Scientist: The target is the heme-degrading monooxygenase HmoA from Acinetobacter: MNFVVIFKAKIKNIDDEYVILASQMRHKAMHDYHCIKFESYQEKDNEVSLSYWSRLEDIQAWRQDTQHLYAQQKGRLSWYDTYSIEVCQIQRAYQSE

The starting binder is a nanobody, numbered sequentially rather than by an antibody scheme: QLQLVESGGGLVQAGGSLRLSCTASGSTADMGWFRQGPGKEREFVAYIFWDGGNTYYADSVKGRFTISRDNAKNTLYLQMNSLKSEDTAVYYCAALPSDDSNYTHVWGKGTRVTVSS

The two are predicted to dock like this:
Amino acid sequence: MNFVVIFKAKIKNIDDEYVILASQMRHKAMHDYHCIKFESYQEKDNEVSLSYWSRLEDIQAWRQDTQHLYAQQKGRLSWYDTYSIEVCQIQRAYQSE
Amino acid sequence: QLQLVESGGGLVQAGGSLRLSCTASGSTADMGWFRQGPGKEREFVAYIFWDGGNTYYADSVKGRFTISRDNAKNTLYLQMNSLKSEDTAVYYCAALPSDDSNYTHVWGKGTRVTVSS
């Protein structure tokens, strides 16, 4: 795991489409775009999602996926008040026993 | 080809509890519960990731309902406590098949829950 993409959002509204499409996008990223791991955390109206990747090229291909672009547009219009995306390189990784 | 079968619905008094089950005929990734009340559109209830770690709940059920899964049994659960008349609905199980490259959720036929006052 060389890279992490950090998505943060303040949720305005969640409906059936949000839940279903988010699940589809997560699994598409992992199966079609080589996302290694995906974690999501929610506290009240705030969501943080972390996706882990080996190559920047895979992240860039994922960002251009038509269904993913649709999901992002729907998020801007319907599901989120605000959101941010940061693409970060992992300098060191350490894990407890 | 994946099939989902819900069970555990029934008639219950307000304030009571029910536990719904959904058994899948094969391996599943993410799963969830949705419901449709009389004359209403289907709405999200609760959702759980393949690893059981991440869960999501509709605001109307937070603190009263608990979603869980047993991957060894291919079974999804919904524990419903402190039931209210507005919880009356047909409850549907939905799951993403583990081996489906189309990433399309499969739906059960539903189980009816009626909460009487």

How does it sit?

Colleague: Mostly along a helical stretch of the target. Binder F34, F44, Y47, H105 and W107 cover the hydrophobic patch around target V19 and I20, while binder R42 pairs with target D16. Further along, binder D30, F49, W50 and Y103 meet the more polar surface from target S23 to D32, and binder N54 and Y56 reach a neighboring strand. All the complexes are computed, so every outcome is a prediction rather than a measurement.

Scientist: What would you expect the binder change H105->I to do to binding strength, if anything?

Colleague: Probably weaken it. Histidine rests against target I20. Isoleucine might seem a natural partner there, but it cannot be placed reliably, so contacts don't explain the loss. The starting design remains our template, the best so far.

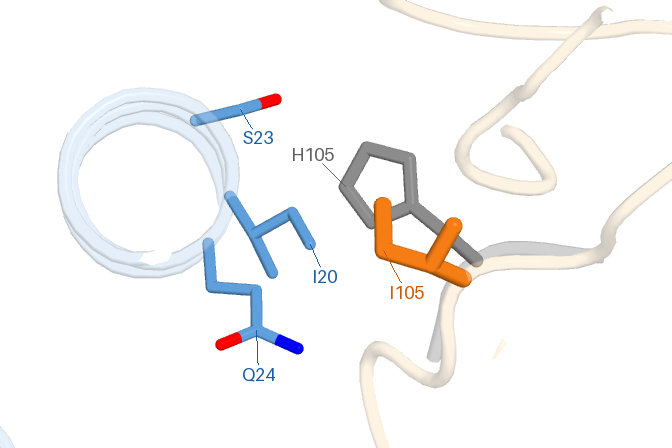
H105->I near target I20, S23 and Q24, with the old side chain gray, the new one orange and target residues blue. Dashes in these pictures mark polar contacts in a single prediction; a bond that most other predictions lack is treated as absent in the text.

Scientist: Rate Y56->T as positive, negative or null for affinity.

Colleague: Null, most likely. Tyrosine hydrogen-bonds to target S40 and leans on Q42, whereas threonine only grazes Q42. That suggests the ring adds little on this strand. The template keeps tyrosine.

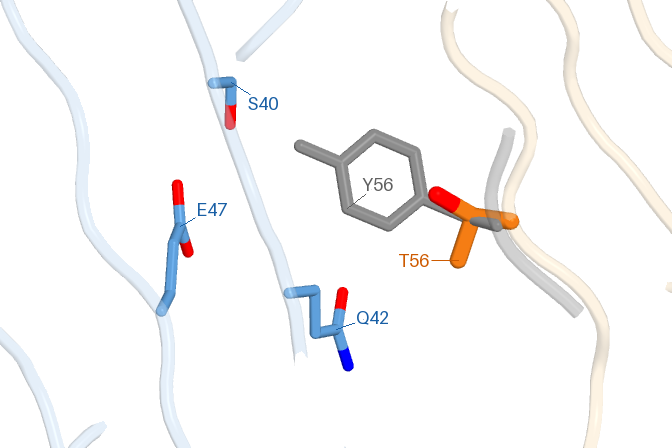
Y56->T beside target S40, Q42 and E47.

Scientist: Would H105->N be a gain or a loss for binding?

Colleague: A large predicted loss. Asparagine retains some of histidine's polarity but lacks the ring that meets target I20. Its position is uncertain too, so the cause stays open.

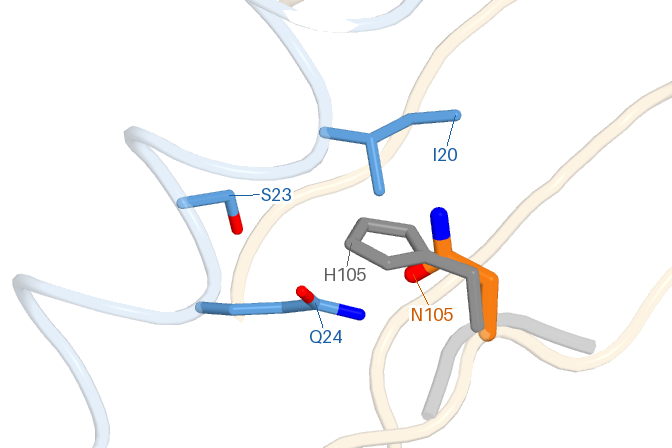
H105->N near target I20, S23 and Q24.

Scientist: What's the binding verdict on F49->M?

Colleague: Indifferent: no real change is predicted. Phenylalanine touches target R26 and S40, and methionine keeps only R26. A flexible hydrophobic chain seems adequate in this template, though it isn't adopted.

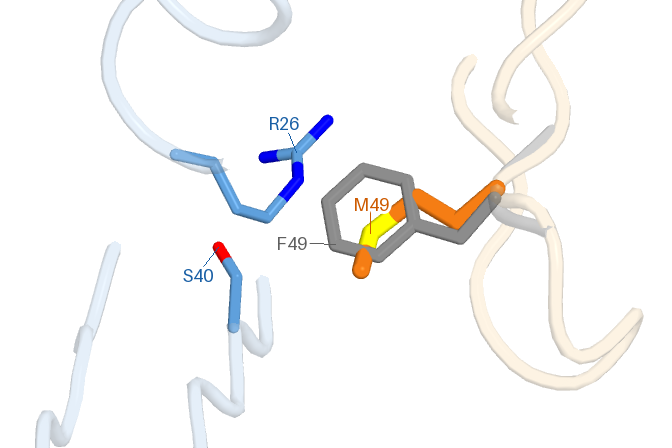
F49->M beside target R26 and S40.

Scientist: What would you expect from Y56->K?

Colleague: Probably stronger binding. Lysine gives up the hydrogen bond to target S40 for one to Q42, lies against I14 and V19, and forms a salt bridge with E47. Its long carbon chain and positive tip seem suited to a hydrophobic patch bordered by an acid. Binder F49 also gains contact with target A22 and S23. This variant becomes the template.

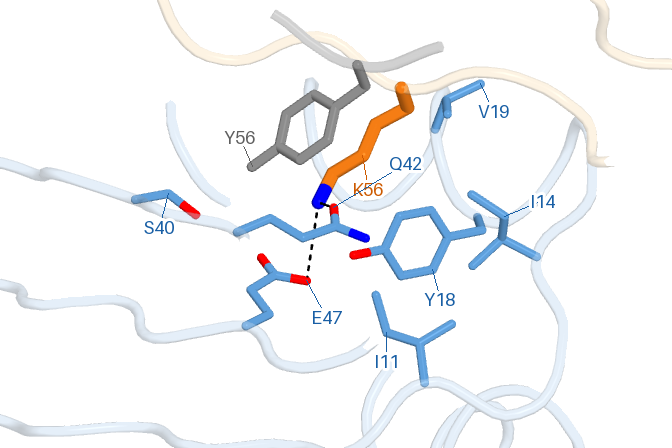
Y56->K among target I14, V19, S40, Q42 and E47.

Scientist: How would you rate F49->R for affinity?

Colleague: Negative, most likely. The ring lies over target A22, S23 and R26. Arginine trades that packing for a hydrogen bond to the target's F38 backbone and brings a positive charge near R26. Repulsion and lost packing plausibly outweigh the new bond.

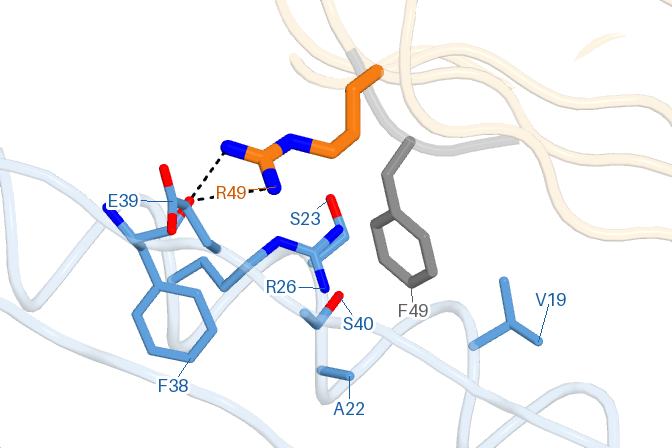
F49->R near target A22, S23, R26 and F38.

Scientist: Is Y103->F a gain or a loss?

Colleague: Neither, by prediction. The hydrogen bond to target D32 goes, but the backbone bond to Q24 stays, as does the packing along Q24, H27, K28, H31 and D32. The ring appears sufficient here. The template retains tyrosine.

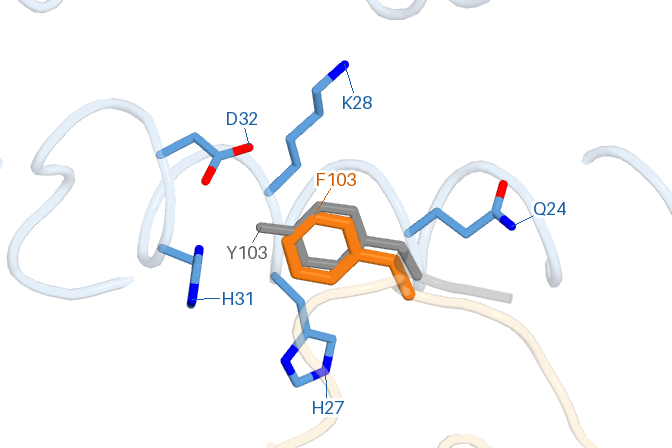
Y103->F against target Q24, H27, K28, H31 and D32.

Scientist: What's the verdict on D51->Y?

Colleague: Favorable: much stronger predicted binding. Aspartate has no lasting contact, while tyrosine settles against target R26, H27, M30 and H31, with a backbone hydrogen bond to R26 and another bond to H31. Nearby, binder G52 pairs backbone to backbone with target F38, and binder N54 bonds to target R26. The ring probably fills unused surface and steadies its loop. Y51 joins K56 in the template.

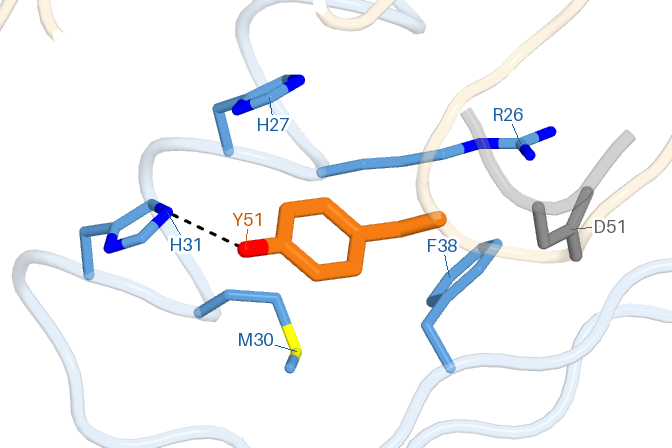
D51->Y near target R26, H27, M30 and H31, with the old binder laid onto the new pose.

Scientist: What should F49->D do to binding?

Colleague: Probably weaken it greatly. Phenylalanine now covers target V19, A22, S23 and R26, and aspartate holds none of them. Binder Y51 also loses its grip on target R26, so the damage appears to spread along the loop.

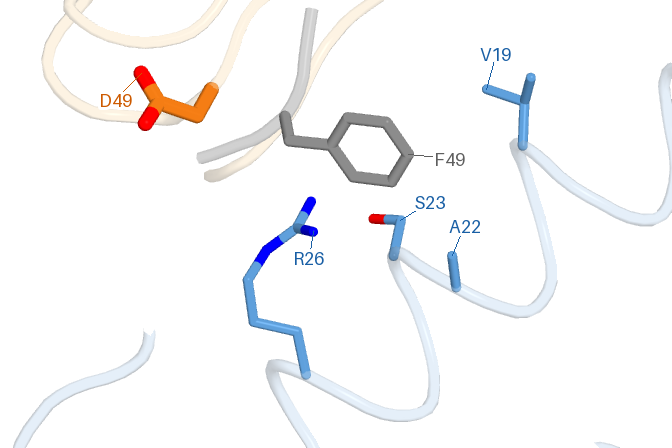
F49->D beside target V19, A22, S23 and R26.

Scientist: Rate F49->D together with Y51->D.

Colleague: Strongly negative, most likely. Both rings' packing disappears: binder D49 just brushes target R26, and binder D51 finds no stable partner. The bonds from binder G52 and N54 go too. Since F49->D is already very damaging alone, the second change's share is unclear.

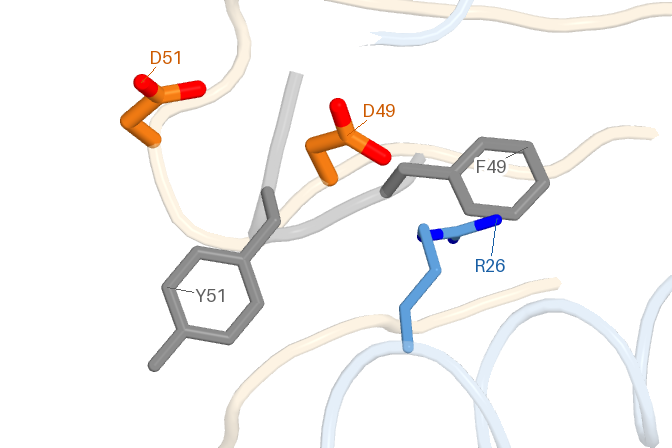
F49->D and Y51->D near target R26, with the old binder laid onto the new pose.

Scientist: Would Y47->D be a gain or a loss?

Colleague: A large loss is expected. Tyrosine covers target V19 and S23 and hydrogen-bonds to the serine, whereas aspartate scarcely reaches V19 and R26. A short, charged group is presumably poor cover for the valine.

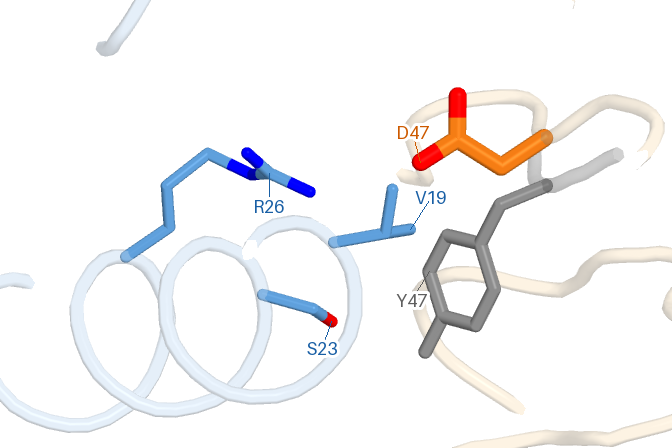
Y47->D beside target V19, S23 and R26.

Scientist: And the verdict on F49->S?

Colleague: Unfavorable: much weaker modelled binding. Of the ring's contacts from target V19 to R26, only a faint one with R26 remains. Serine is uncharged, which suggests that lost packing is costly even without a charge.

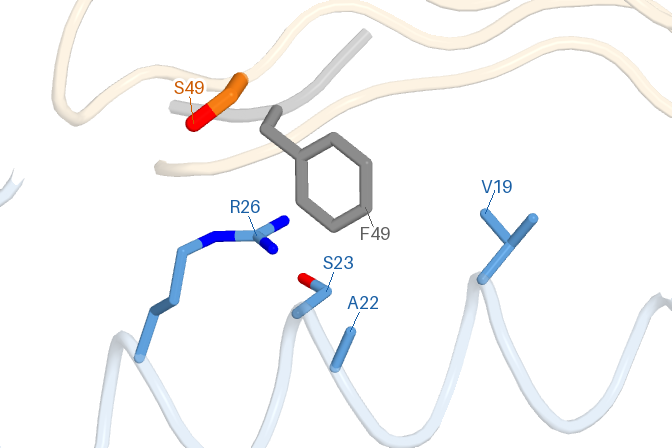
F49->S near target V19, A22, S23 and R26.

Scientist: What do you expect Y103->I to do?

Colleague: Probably weaken binding. Isoleucine keeps the backbone bond and packing at target Q24 but loses H27, K28 and D32. It seems too short to follow the helix as tyrosine does.

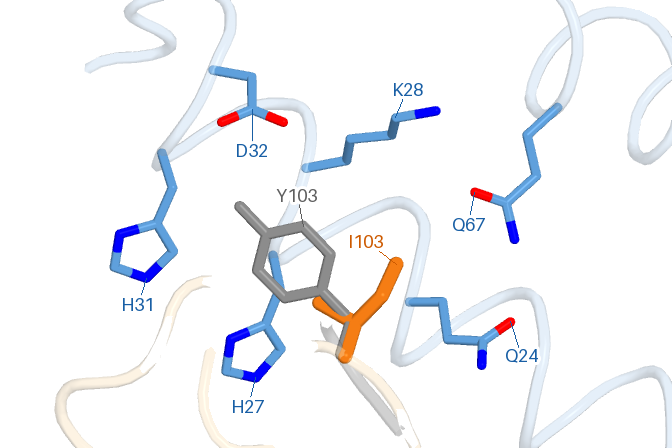
Y103->I beside target Q24, H27, K28 and D32.

Scientist: Is F49->L positive, negative or null?

Colleague: Strongly negative, most likely. Leucine keeps target R26 but leaves V19, A22 and S23, so hydrophobicity alone seems insufficient. Methionine's tolerance belongs to the starting template, where the ring lacks those contacts and may have less to lose.

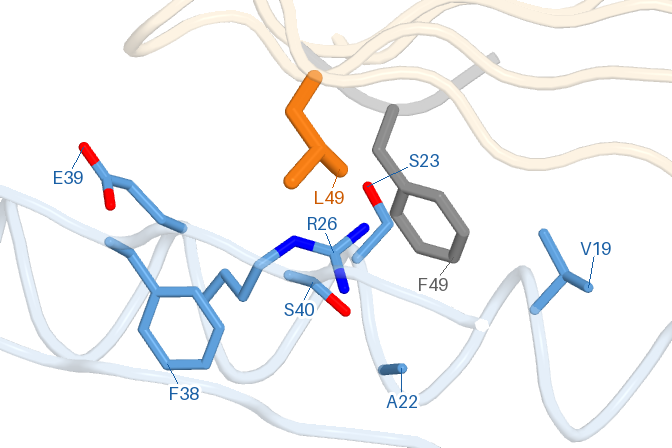
F49->L among target V19, A22, S23 and R26.

Scientist: Gain or loss for Y103->W?

Colleague: A predicted loss. Tryptophan keeps the backbone bond to target Q24 and touches H27 and H31, but gives up K28 and the bond to D32. Binder W107 also leaves target I20. The larger ring apparently fits less well.

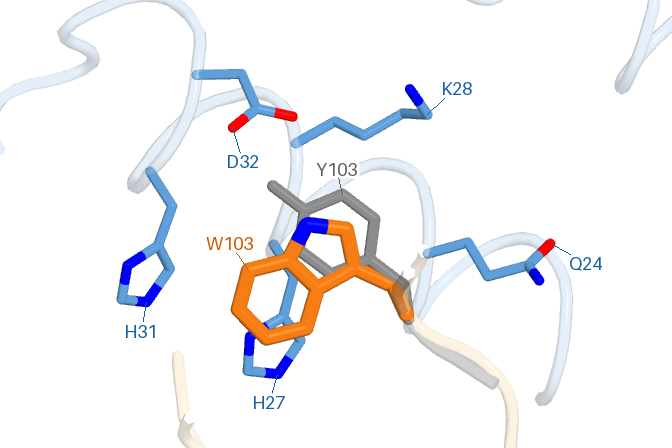
Y103->W near target Q24, H27, K28, H31 and D32.

Scientist: What's the verdict on Y103->F in the current template?

Colleague: Unfavorable: weaker predicted binding. Phenylalanine stays on target Q24, H27 and K28 and adds H31, but now loses D32 entirely, packing as well as hydrogen bond. With binder Y51 present, the hydroxyl may matter more. A neutral change need not stay neutral in another template.

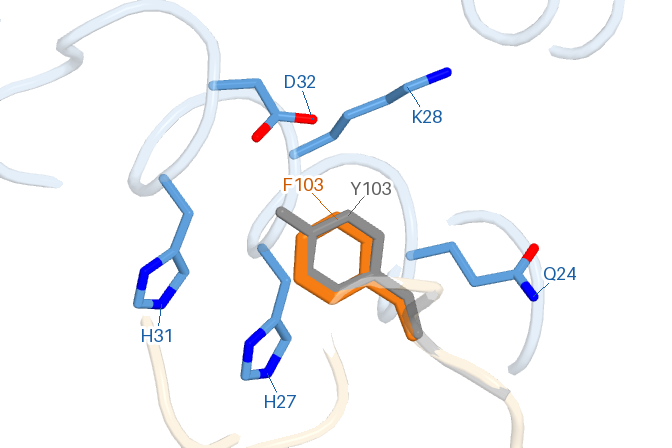
Y103->F beside target Q24, H27, K28, H31 and D32.

Scientist: What would you expect from Y47->F with Y51->F?

Colleague: Probably stronger binding. Both rings keep their packing, while the hydroxyl bonds to target S23 and H31, respectively, disappear. Binder H105 gains a bond to target S23 and contact with Q24, though binder W107 leaves target I20. Those hydroxyls may not repay the cost of shedding water, but neither change can be credited alone. Both enter the template.

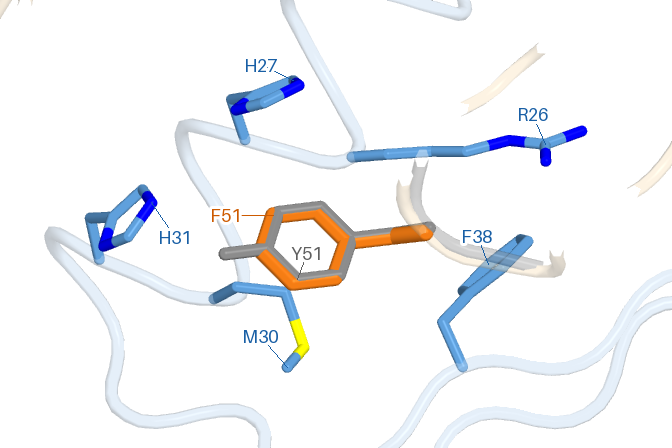
Y51->F against target R26, H27, M30 and H31.

Scientist: Rate T104->N for affinity.

Colleague: Null, most likely. Threonine has no consistent partner, and asparagine only skims target Q24, so this position seems peripheral. Threonine stays.

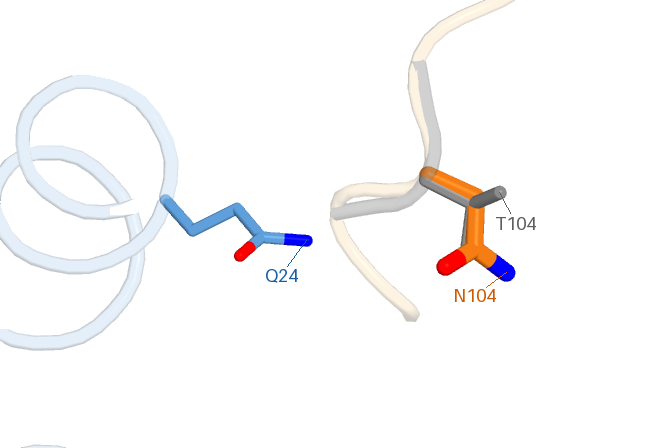
T104->N near target Q24.

Scientist: Would D30->S be a gain or a loss?

Colleague: A large predicted loss. Aspartate hydrogen-bonds to target S23 and H27, while serine holds only S23. Binder W50 also loses target H27, and binder F51 and Y103 lose target H31. The carboxylate may help align the helix with those rings.

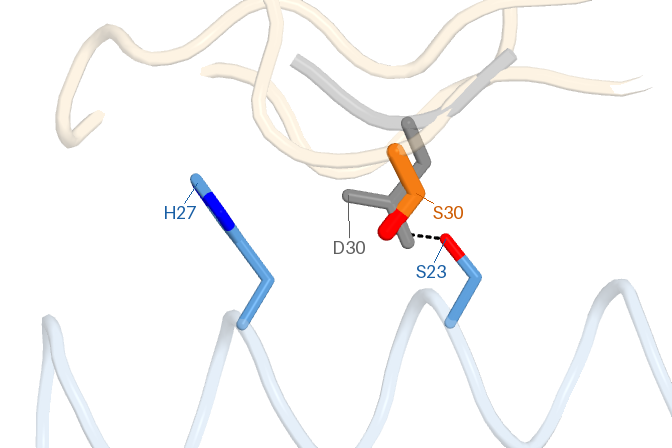
D30->S beside target S23 and H27.

Scientist: Which variant is best overall?

Colleague: The one carrying Y47->F, D51->F and Y56->K. It ranks far above the start, with a confidently predicted interface: QLQLVESGGGLVQAGGSLRLSCTASGSTADMGWFRQGPGKEREFVAFIFWFGGNTKYADSVKGRFTISRDNAKNTLYLQMNSLKSEDTAVYYCAALPSDDSNYTHVWGKGTRVTVSS

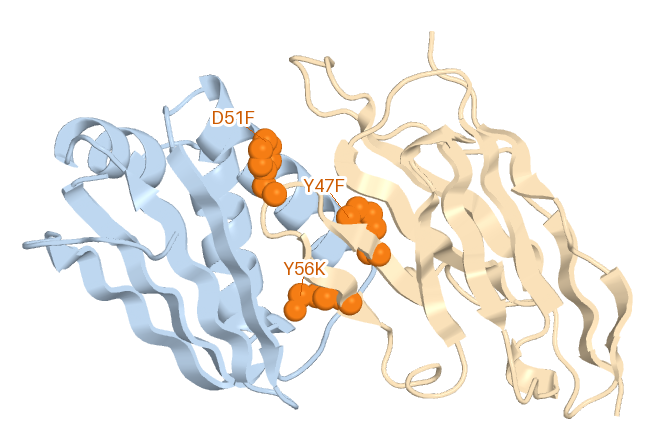
The final complex, with the target pale blue, the binder pale orange and side chains that differ from the start as orange spheres.

Scientist: So what does this target want from a binder?

Colleague: The predictions favor aromatic rings along its helix: phenylalanine at binder 47 and 49 over target V19 and S23, phenylalanine at binder 51 against target R26, H27, M30 and H31, and tyrosine at binder 103 reaching target D32. Around them, they favor specific polar partners: binder D30 for target S23 and H27, binder K56 for target Q42 and E47, and binder H105 beside target I20 and S23. Binder F34, R42 and F44 hold the region around target D16, though no variant tests them.

They disfavor aspartate at binder 47, 49 or 51, arginine at 49 beside target R26, and serine or leucine there once the ring is fully engaged. They also argue against shortening binder D30 to serine, swapping H105 for isoleucine or asparagine, or replacing Y103, even with another aromatic residue.